# Side-chain changes in a nanobody against a DUF192 protein

The target was a DUF192 domain-containing protein from Gammaproteobacteria.

Target sequence: MKRSLFSIILLATTYQASAEPCMVIFEHGQLITLPAAVTQADQVKGMSGDNSSTGLILAWKTAEPRAVWMKDTSNQLTAAFIGADGVIQSIQDMQPNTDTAHSSLHPTIAIIEMRTEKFKQFRLSKGDKIISSQCFPLK

Starting nanobody, numbered sequentially along the chain: QLQLVESGGGLVQAGGSLRLSCTASGSTFAMGWFRQGPGKEREFVAVIIWSSGSTYYVDSVKGRFTISRDNAKNTLYLQMNSLKSEDTAVYYCAAVRTVEDTGWRYWGKGTRVTVSS

Computed backbone of the complex, before any changes:
Amino acid sequence: MKRSLFSIILLATTYQASAEPCMVIFEHGQLITLPAAVTQADQVKGMSGDNSSTGLILAWKTAEPRAVWMKDTSNQLTAAFIGADGVIQSIQDMQPNTDTAHSSLHPTIAIIEMRTEKFKQFRLSKGDKIISSQCFPLK
Amino acid sequence: QLQLVESGGGLVQAGGSLRLSCTASGSTFAMGWFRQGPGKEREFVAVIIWSSGSTYYVDSVKGRFTISRDNAKNTLYLQMNSLKSEDTAVYYCAAVRTVEDTGWRYWGKGTRVTVSS
Repeated sequence: MKRSLFSIILLATTYQASAEPCMVIFEHGQLITLPAAVTQADQVKGMSGDNSSTGLILAWKTAEPRAVWMKDTSNQLTAAFIGADGVIQSIQDMQPNTDTAHSSLHPTIAIIEMRTEKFKQFRLSKGDKIISSQCFPLK
Repeated sequence: QLQLVESGGGLVQAGGSLRLSCTASGSTFAMGWFRQGPGKEREFVAVIIWSSGSTYYVDSVKGRFTISRDNAKNTLYLQMNSLKSEDTAVYYCAAVRTVEDTGWRYWGKGTRVTVSS
């Protein structure tokens, strides 16, 4: 019934070029590199079903109110909501496997979702500013 | 496993120039310079994105410092002109090797720059 598994695994290994990373740099030098979710499908999926990755950057071309949720997401994540000027507008800790929407009250150009313990290592706070991004525009 | 070795620090008079170098033992996604002055926390100075060559600087060094690279030698440079006493610090080279290394994972041991009046 499942005789093609070995063939698929070998091919997946050879074509598993990483998704293009999004590198962001904050004004005090913190550097974060994460995969980017730039399509609606990837943004809706988020980190759902992923229990091994450090995080994800959801990115858009325009700043609008955004929301994320932790449905089918088994690890605690922290979301930093980024305005068009690159400033962190809010930071929200999100509990696993909840349907609670975590919303931005301000226009948001990007959301950095990261495992909470890893996010703490960067010592970022509301008001910190991104000076460079590879996957979303800054004004 | 990436090793970073800085060189080029020294004593220089205010208004003078100095060029720092940092040789990496392998490929990187980004490299940068940080500095730590007496009694201060380590602060960001400049970064270069290795693939694109894009550069960014802290405001206090814009127009005076230039970060650059030599791909063939895996070497990062910081040209420091119009040096001021507040530029006195230990300068550290830092690197991000792969996308899996989010954050500045690799650091040199530093090279001391002293700007005298």

Nothing was measured in the laboratory: all structures and effects on binding were computed predictions.

## 1. V99->P

The binder change V99->P was predicted to strengthen binding, and the variant became the template. Valine had only grazed T33, on a strand of the target, whereas proline rested against it. Binder T102 also gained contact with K118, on a target helix. Proline restricts the backbone and may have suited the loop as it then lay, although the contacts did not establish this.

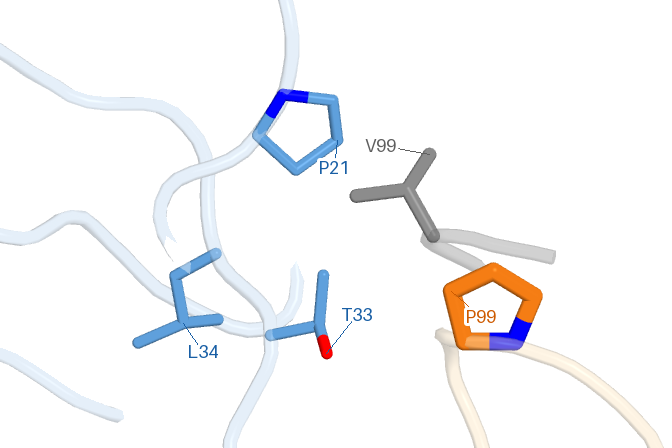
V99->P near target P21, T33 and L34, with the old side chain gray, the new one orange and the target residues blue. These views use one predicted model apiece and draw its polar contacts as dashes; the text follows the consensus of the predictions, so the two can differ.

## 2. T102->H

Predicted affinity fell with T102->H, and the template was kept. Threonine had lain against the target's helical residues K118, Q121 and F122, with a hydrogen bond to Q121. Histidine instead bonded to the backbone of target T33 and touched T54, while binder V96 gained contact with target L31. The new interactions apparently did not make up for leaving the helix.

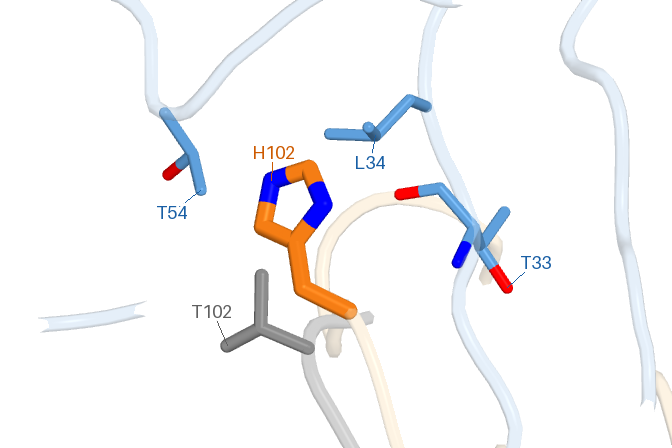
T102->H near target T33, L34 and T54, with the old binder laid onto the new pose.

## 3. P99->N

The P99->N variant was inferior to the template by the score and was set aside. Asparagine gave up proline's contact with target T33 and only brushed P21 and M23. The pose shifted, so that binder T102 and G103 formed hydrogen bonds to the target backbone at T33 and L31, respectively. T102 meanwhile lost its contact with target K118 and its bond to Q121, which may have been part of the cost.

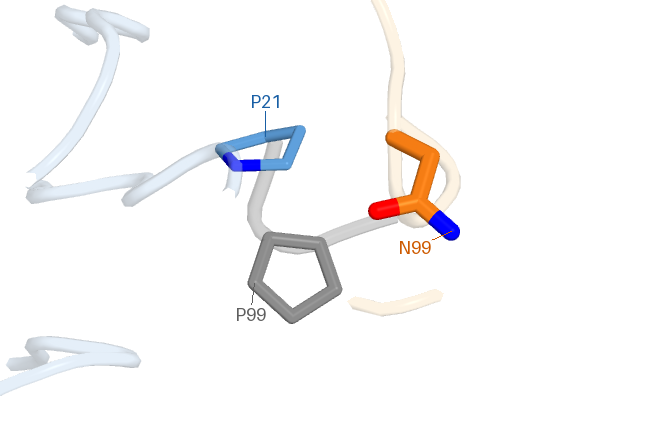
P99->N near target P21, with the old binder superimposed on the new pose.

## 4. Y56->I

Y56->I was predicted to weaken binding and was not retained. Tyrosine had covered the target strand residues I25 and S132. Isoleucine met M23, S132 and Q134, leaving I25 to binder V47. Farther away, binder P99 lost its packing against target T33, and T102 lost its interaction with target K118 and its hydrogen bond to Q121. A shorter, branched side chain seemed unable to seat the binder as the flat ring had.

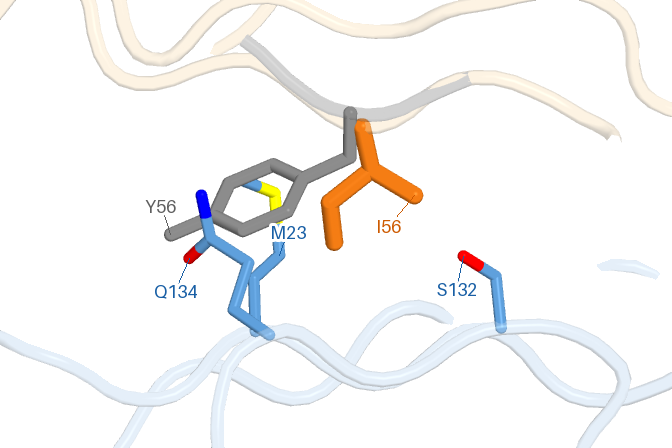
Y56->I beside target M23, S132 and Q134, with the old binder laid onto the new pose.

## 5. W104->V

With W104->V, predicted affinity fell sharply, so tryptophan stayed. It had formed a hydrogen bond to the backbone of target G29 and leaned against L31. The valine variant could not be placed reliably on the target. Valine has neither the indole's hydrogen-bond donor nor its broad surface, so the change probably removed an anchor.

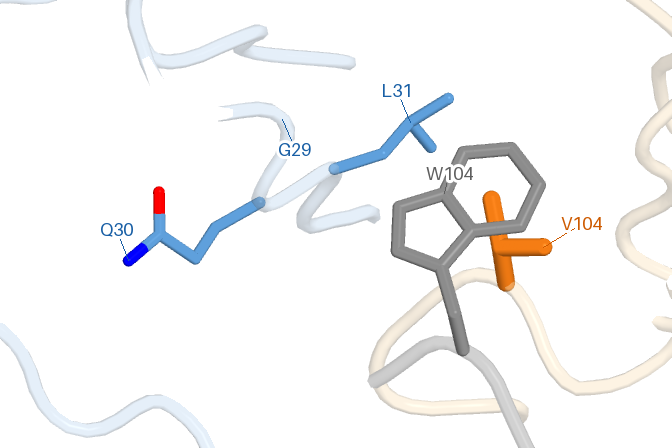
W104->V beside target G29, Q30 and L31.

## 6. G103->L

G103->L was superior by the score and joined P99 in the template. Glycine had scarcely reached target F122, while leucine packed against both Q121 and F122, plausibly covering nonpolar surface on the helix that had been left open.

The neighboring contacts changed too. Binder D101 formed a salt bridge with target K118, and T102 exchanged its K118 contact and Q121 hydrogen bond for packing against target L31 and a bond to its backbone. Binder P99 eased away from target T33. The gain may have come from this whole rearrangement as much as from leucine's own contacts.

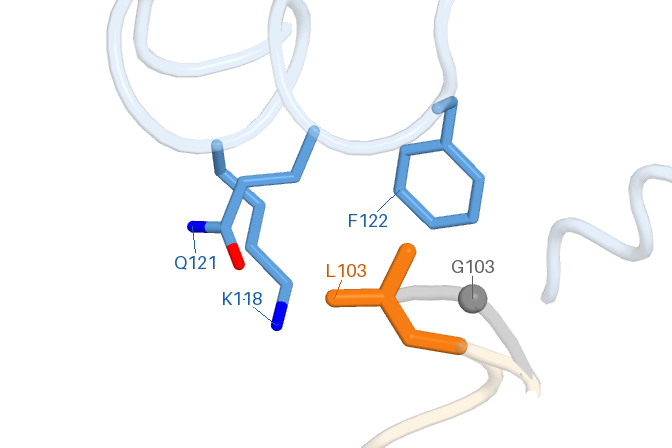
G103->L beside target K118, Q121 and F122.

## 7. I49->M

A large fall in predicted affinity followed I49->M, and the change was dropped. Isoleucine had rested on target M23; methionine kept that contact and also reached L31. The contacts therefore did not explain the result. One possibility was that the site suited a compact, branched hydrophobic group better than a long, flexible one.

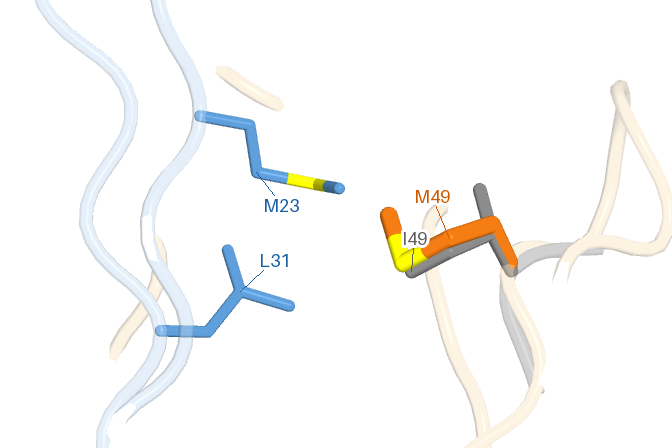
I49->M beside target M23 and L31.

## 8. F29->N

The F29->N variant was far inferior by the score, leaving the template as it was. Phenylalanine had made only glancing contact with target M23, L31 and T33, yet with asparagine no dependable pose emerged. Such light contacts hardly accounted for the loss. The ring may have supported the binder's own loop structure or sheltered the edge of a nonpolar patch.

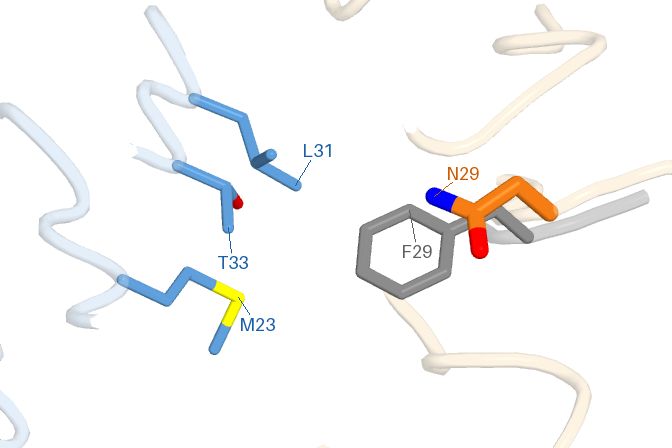
F29->N near target M23, L31 and T33.

## 9. V96->I

Predicted affinity rose with V96->I, which was carried forward alongside P99 and L103. In the template, valine had made no consistent contact with the target, but isoleucine reached L31. One extra carbon, with the branching preserved, appeared to close a small gap beside a target residue that binder T102 already engaged.

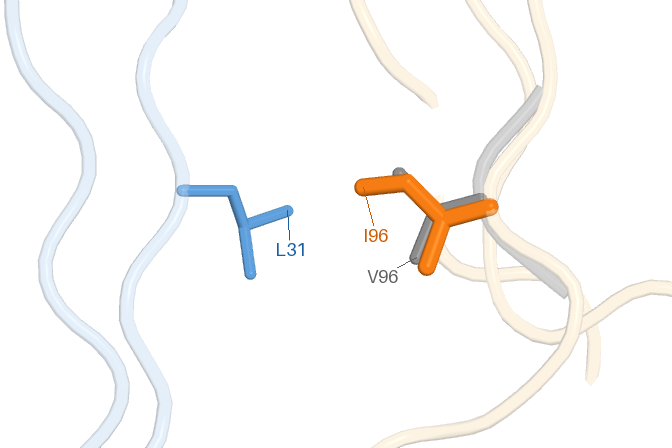
V96->I beside target L31.

## 10. V47->Y

V47->Y was predicted to weaken binding greatly and was discarded. Valine had sat just within reach of target I25 and L31, and the tyrosine variant had no trustworthy placement. A lightly touching residue need not have empty space around it, and here there was probably too little room for an aromatic ring.

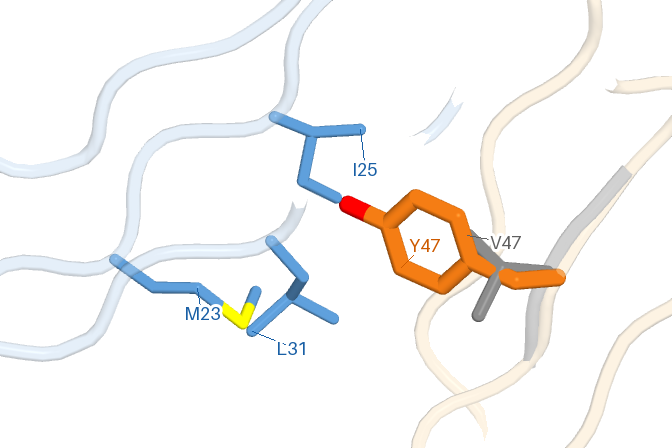
V47->Y near target M23, I25 and L31, with the variant laid onto the earlier design's pose.

## 11. T102->I

By the score, T102->I was far inferior, and threonine remained. It had both touched target L31 and hydrogen-bonded to its backbone. Isoleucine did neither, lying against target I32 and F122 instead. Both side chains branch close to the backbone, so the difference pointed to threonine's hydroxyl and smaller size, a reading that also fitted the earlier result with histidine.

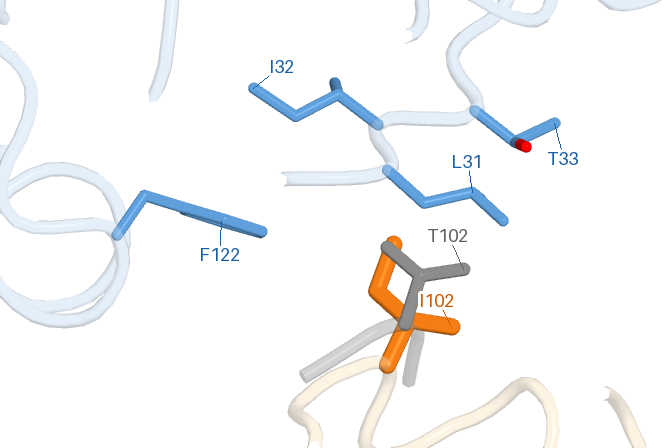
T102->I among target L31, I32, T33 and F122.

## 12. L103->H

After L103->H, predicted affinity fell, and the template kept its leucine. The packing against target Q121 and F122 disappeared, and histidine found no lasting partner. The salt bridge from binder D101 to target K118 was also lost, as were the contacts of binder Y56 with target M23 and binder I96 with target L31.

In return, the backbone of binder E100 bonded to target K118, and T102 recovered its K118 contact and Q121 hydrogen bond. This partial return to the arrangement seen with glycine suggested that leucine helped to position the whole loop.

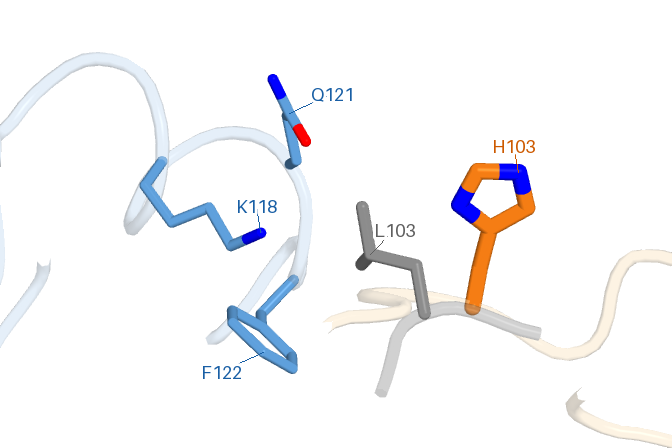
L103->H near target K118, Q121 and F122.

## 13. Y56->Q

The change Y56->Q was predicted to weaken binding severely and was not adopted. Tyrosine had by then spanned target M23, I25 and S132; glutamine kept the last two but lost M23. A flexible amide was probably a poor cover for this largely nonpolar surface. Since isoleucine had also fallen short, the breadth of the ring seemed to matter as well as its hydrophobicity.

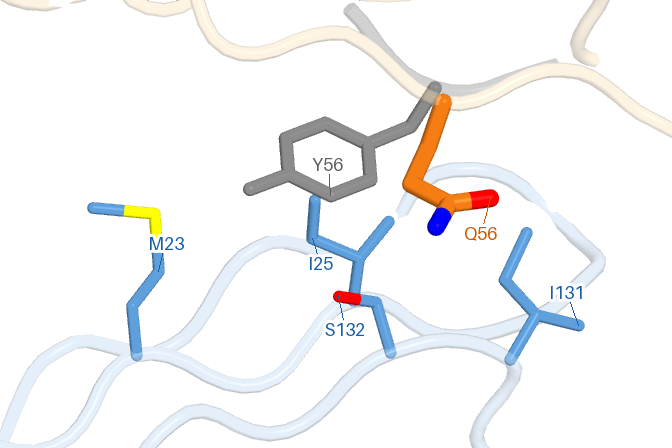
Y56->Q beside target M23, I25, I131 and S132.

## 14. I49->T

Predicted affinity fell steeply with I49->T, and isoleucine was kept. Its contact with target M23 gave way to a different pose, in which threonine touched target D99 and hydrogen-bonded to the backbone of target D99 and A101. Threonine preserved the branching but was smaller and polar, whereas methionine had been nonpolar but unbranched. The original site appeared to need both the shape and the hydrophobicity of isoleucine.

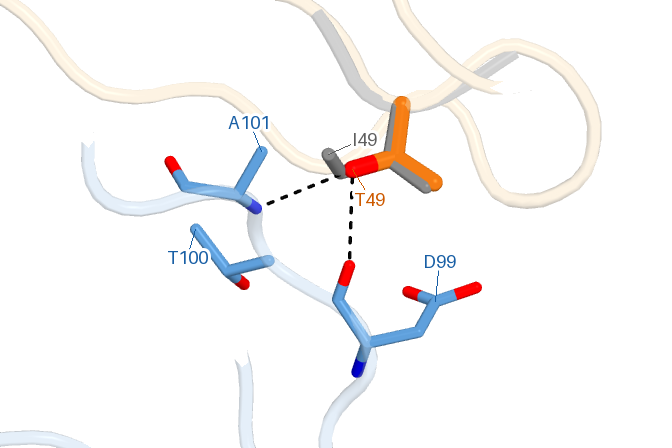
I49->T near target D99, T100 and A101, with the old binder superimposed on the new pose.

## 15. P99->V

The reversal P99->V left predicted affinity about the same, and the template retained proline. Valine packed against target T33, which proline now only skimmed, but the contact brought no clear benefit. Proline's advantage in the first trial thus seemed to depend on its surroundings, and may have faded once L103 and I96 supplied other contacts.

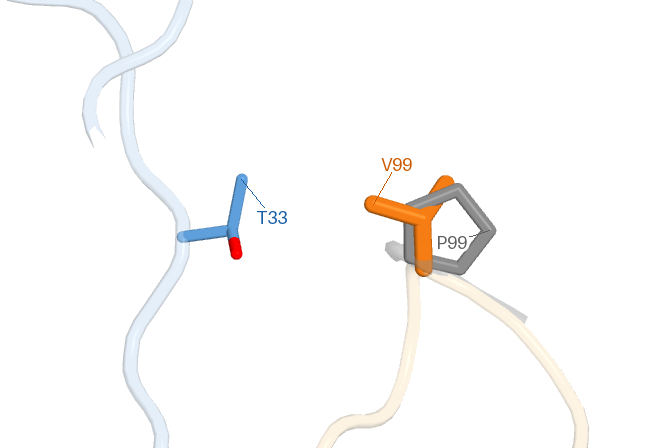
P99->V beside target T33.

## 16. F29->K

F29->K gave a variant far inferior by the score, and it was not carried forward. Phenylalanine had lightly brushed target L31 and T33, while lysine held no steady contact. As with asparagine, the loss was larger than the contacts would suggest, consistent with a structural or sheltering role for the nonpolar ring.

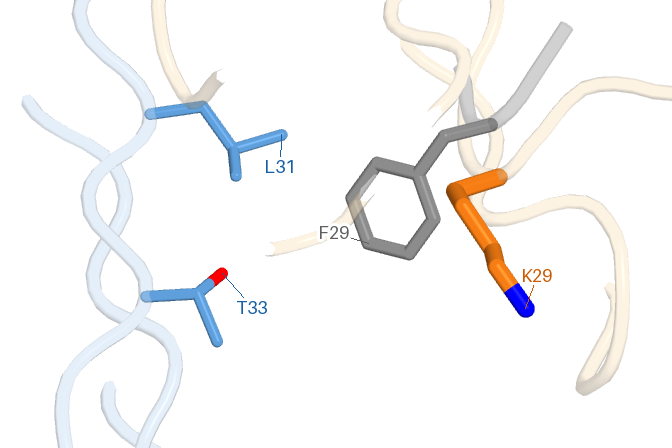
F29->K near target L31 and T33.

## The final design and what the predictions favored

The best design was the template from trial 9, carrying V96->I, V99->P and G103->L. It was far superior to the start by the score, and its interface was predicted with confidence.

Final sequence: QLQLVESGGGLVQAGGSLRLSCTASGSTFAMGWFRQGPGKEREFVAVIIWSSGSTYYVDSVKGRFTISRDNAKNTLYLQMNSLKSEDTAVYYCAAIRTPEDTLWRYWGKGTRVTVSS

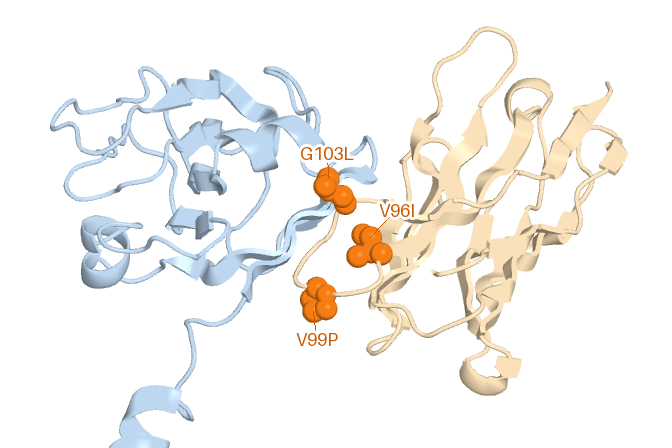
The whole final complex, with the target pale blue, the binder pale orange and the side chains that differ from the start shown as orange spheres.

The predictions favored closely fitted nonpolar cover for the target strand residues M23, I25 and L31. On the binder, this meant isoleucine at 49 and 96 and a broad aromatic ring at 56. Binder F34 and F44 lay against target G29, with F44 also touching H28, but neither was varied.

In the binder's long loop, the predictions favored tryptophan at 104 and threonine at 102, hydrogen-bonded to the target backbone at G29 and L31, respectively. Leucine at 103 covered Q121 and F122 on the target helix, accompanied by a salt bridge from binder D101 to target K118. Binder R105 placed a like charge near that lysine, with an untested effect. Position 99 accepted proline or valine in the final setting, although asparagine had been inferior earlier.

The changes to avoid, according to the predictions, were loss of the aromatic residues at binder positions 29, 56 and 104, polar replacements at 49 and 103, a flexible methionine at 49, and bulkier side chains at 47 and 102. An added contact did not guarantee higher predicted affinity, and a residue that hardly touched the target was not necessarily free to change.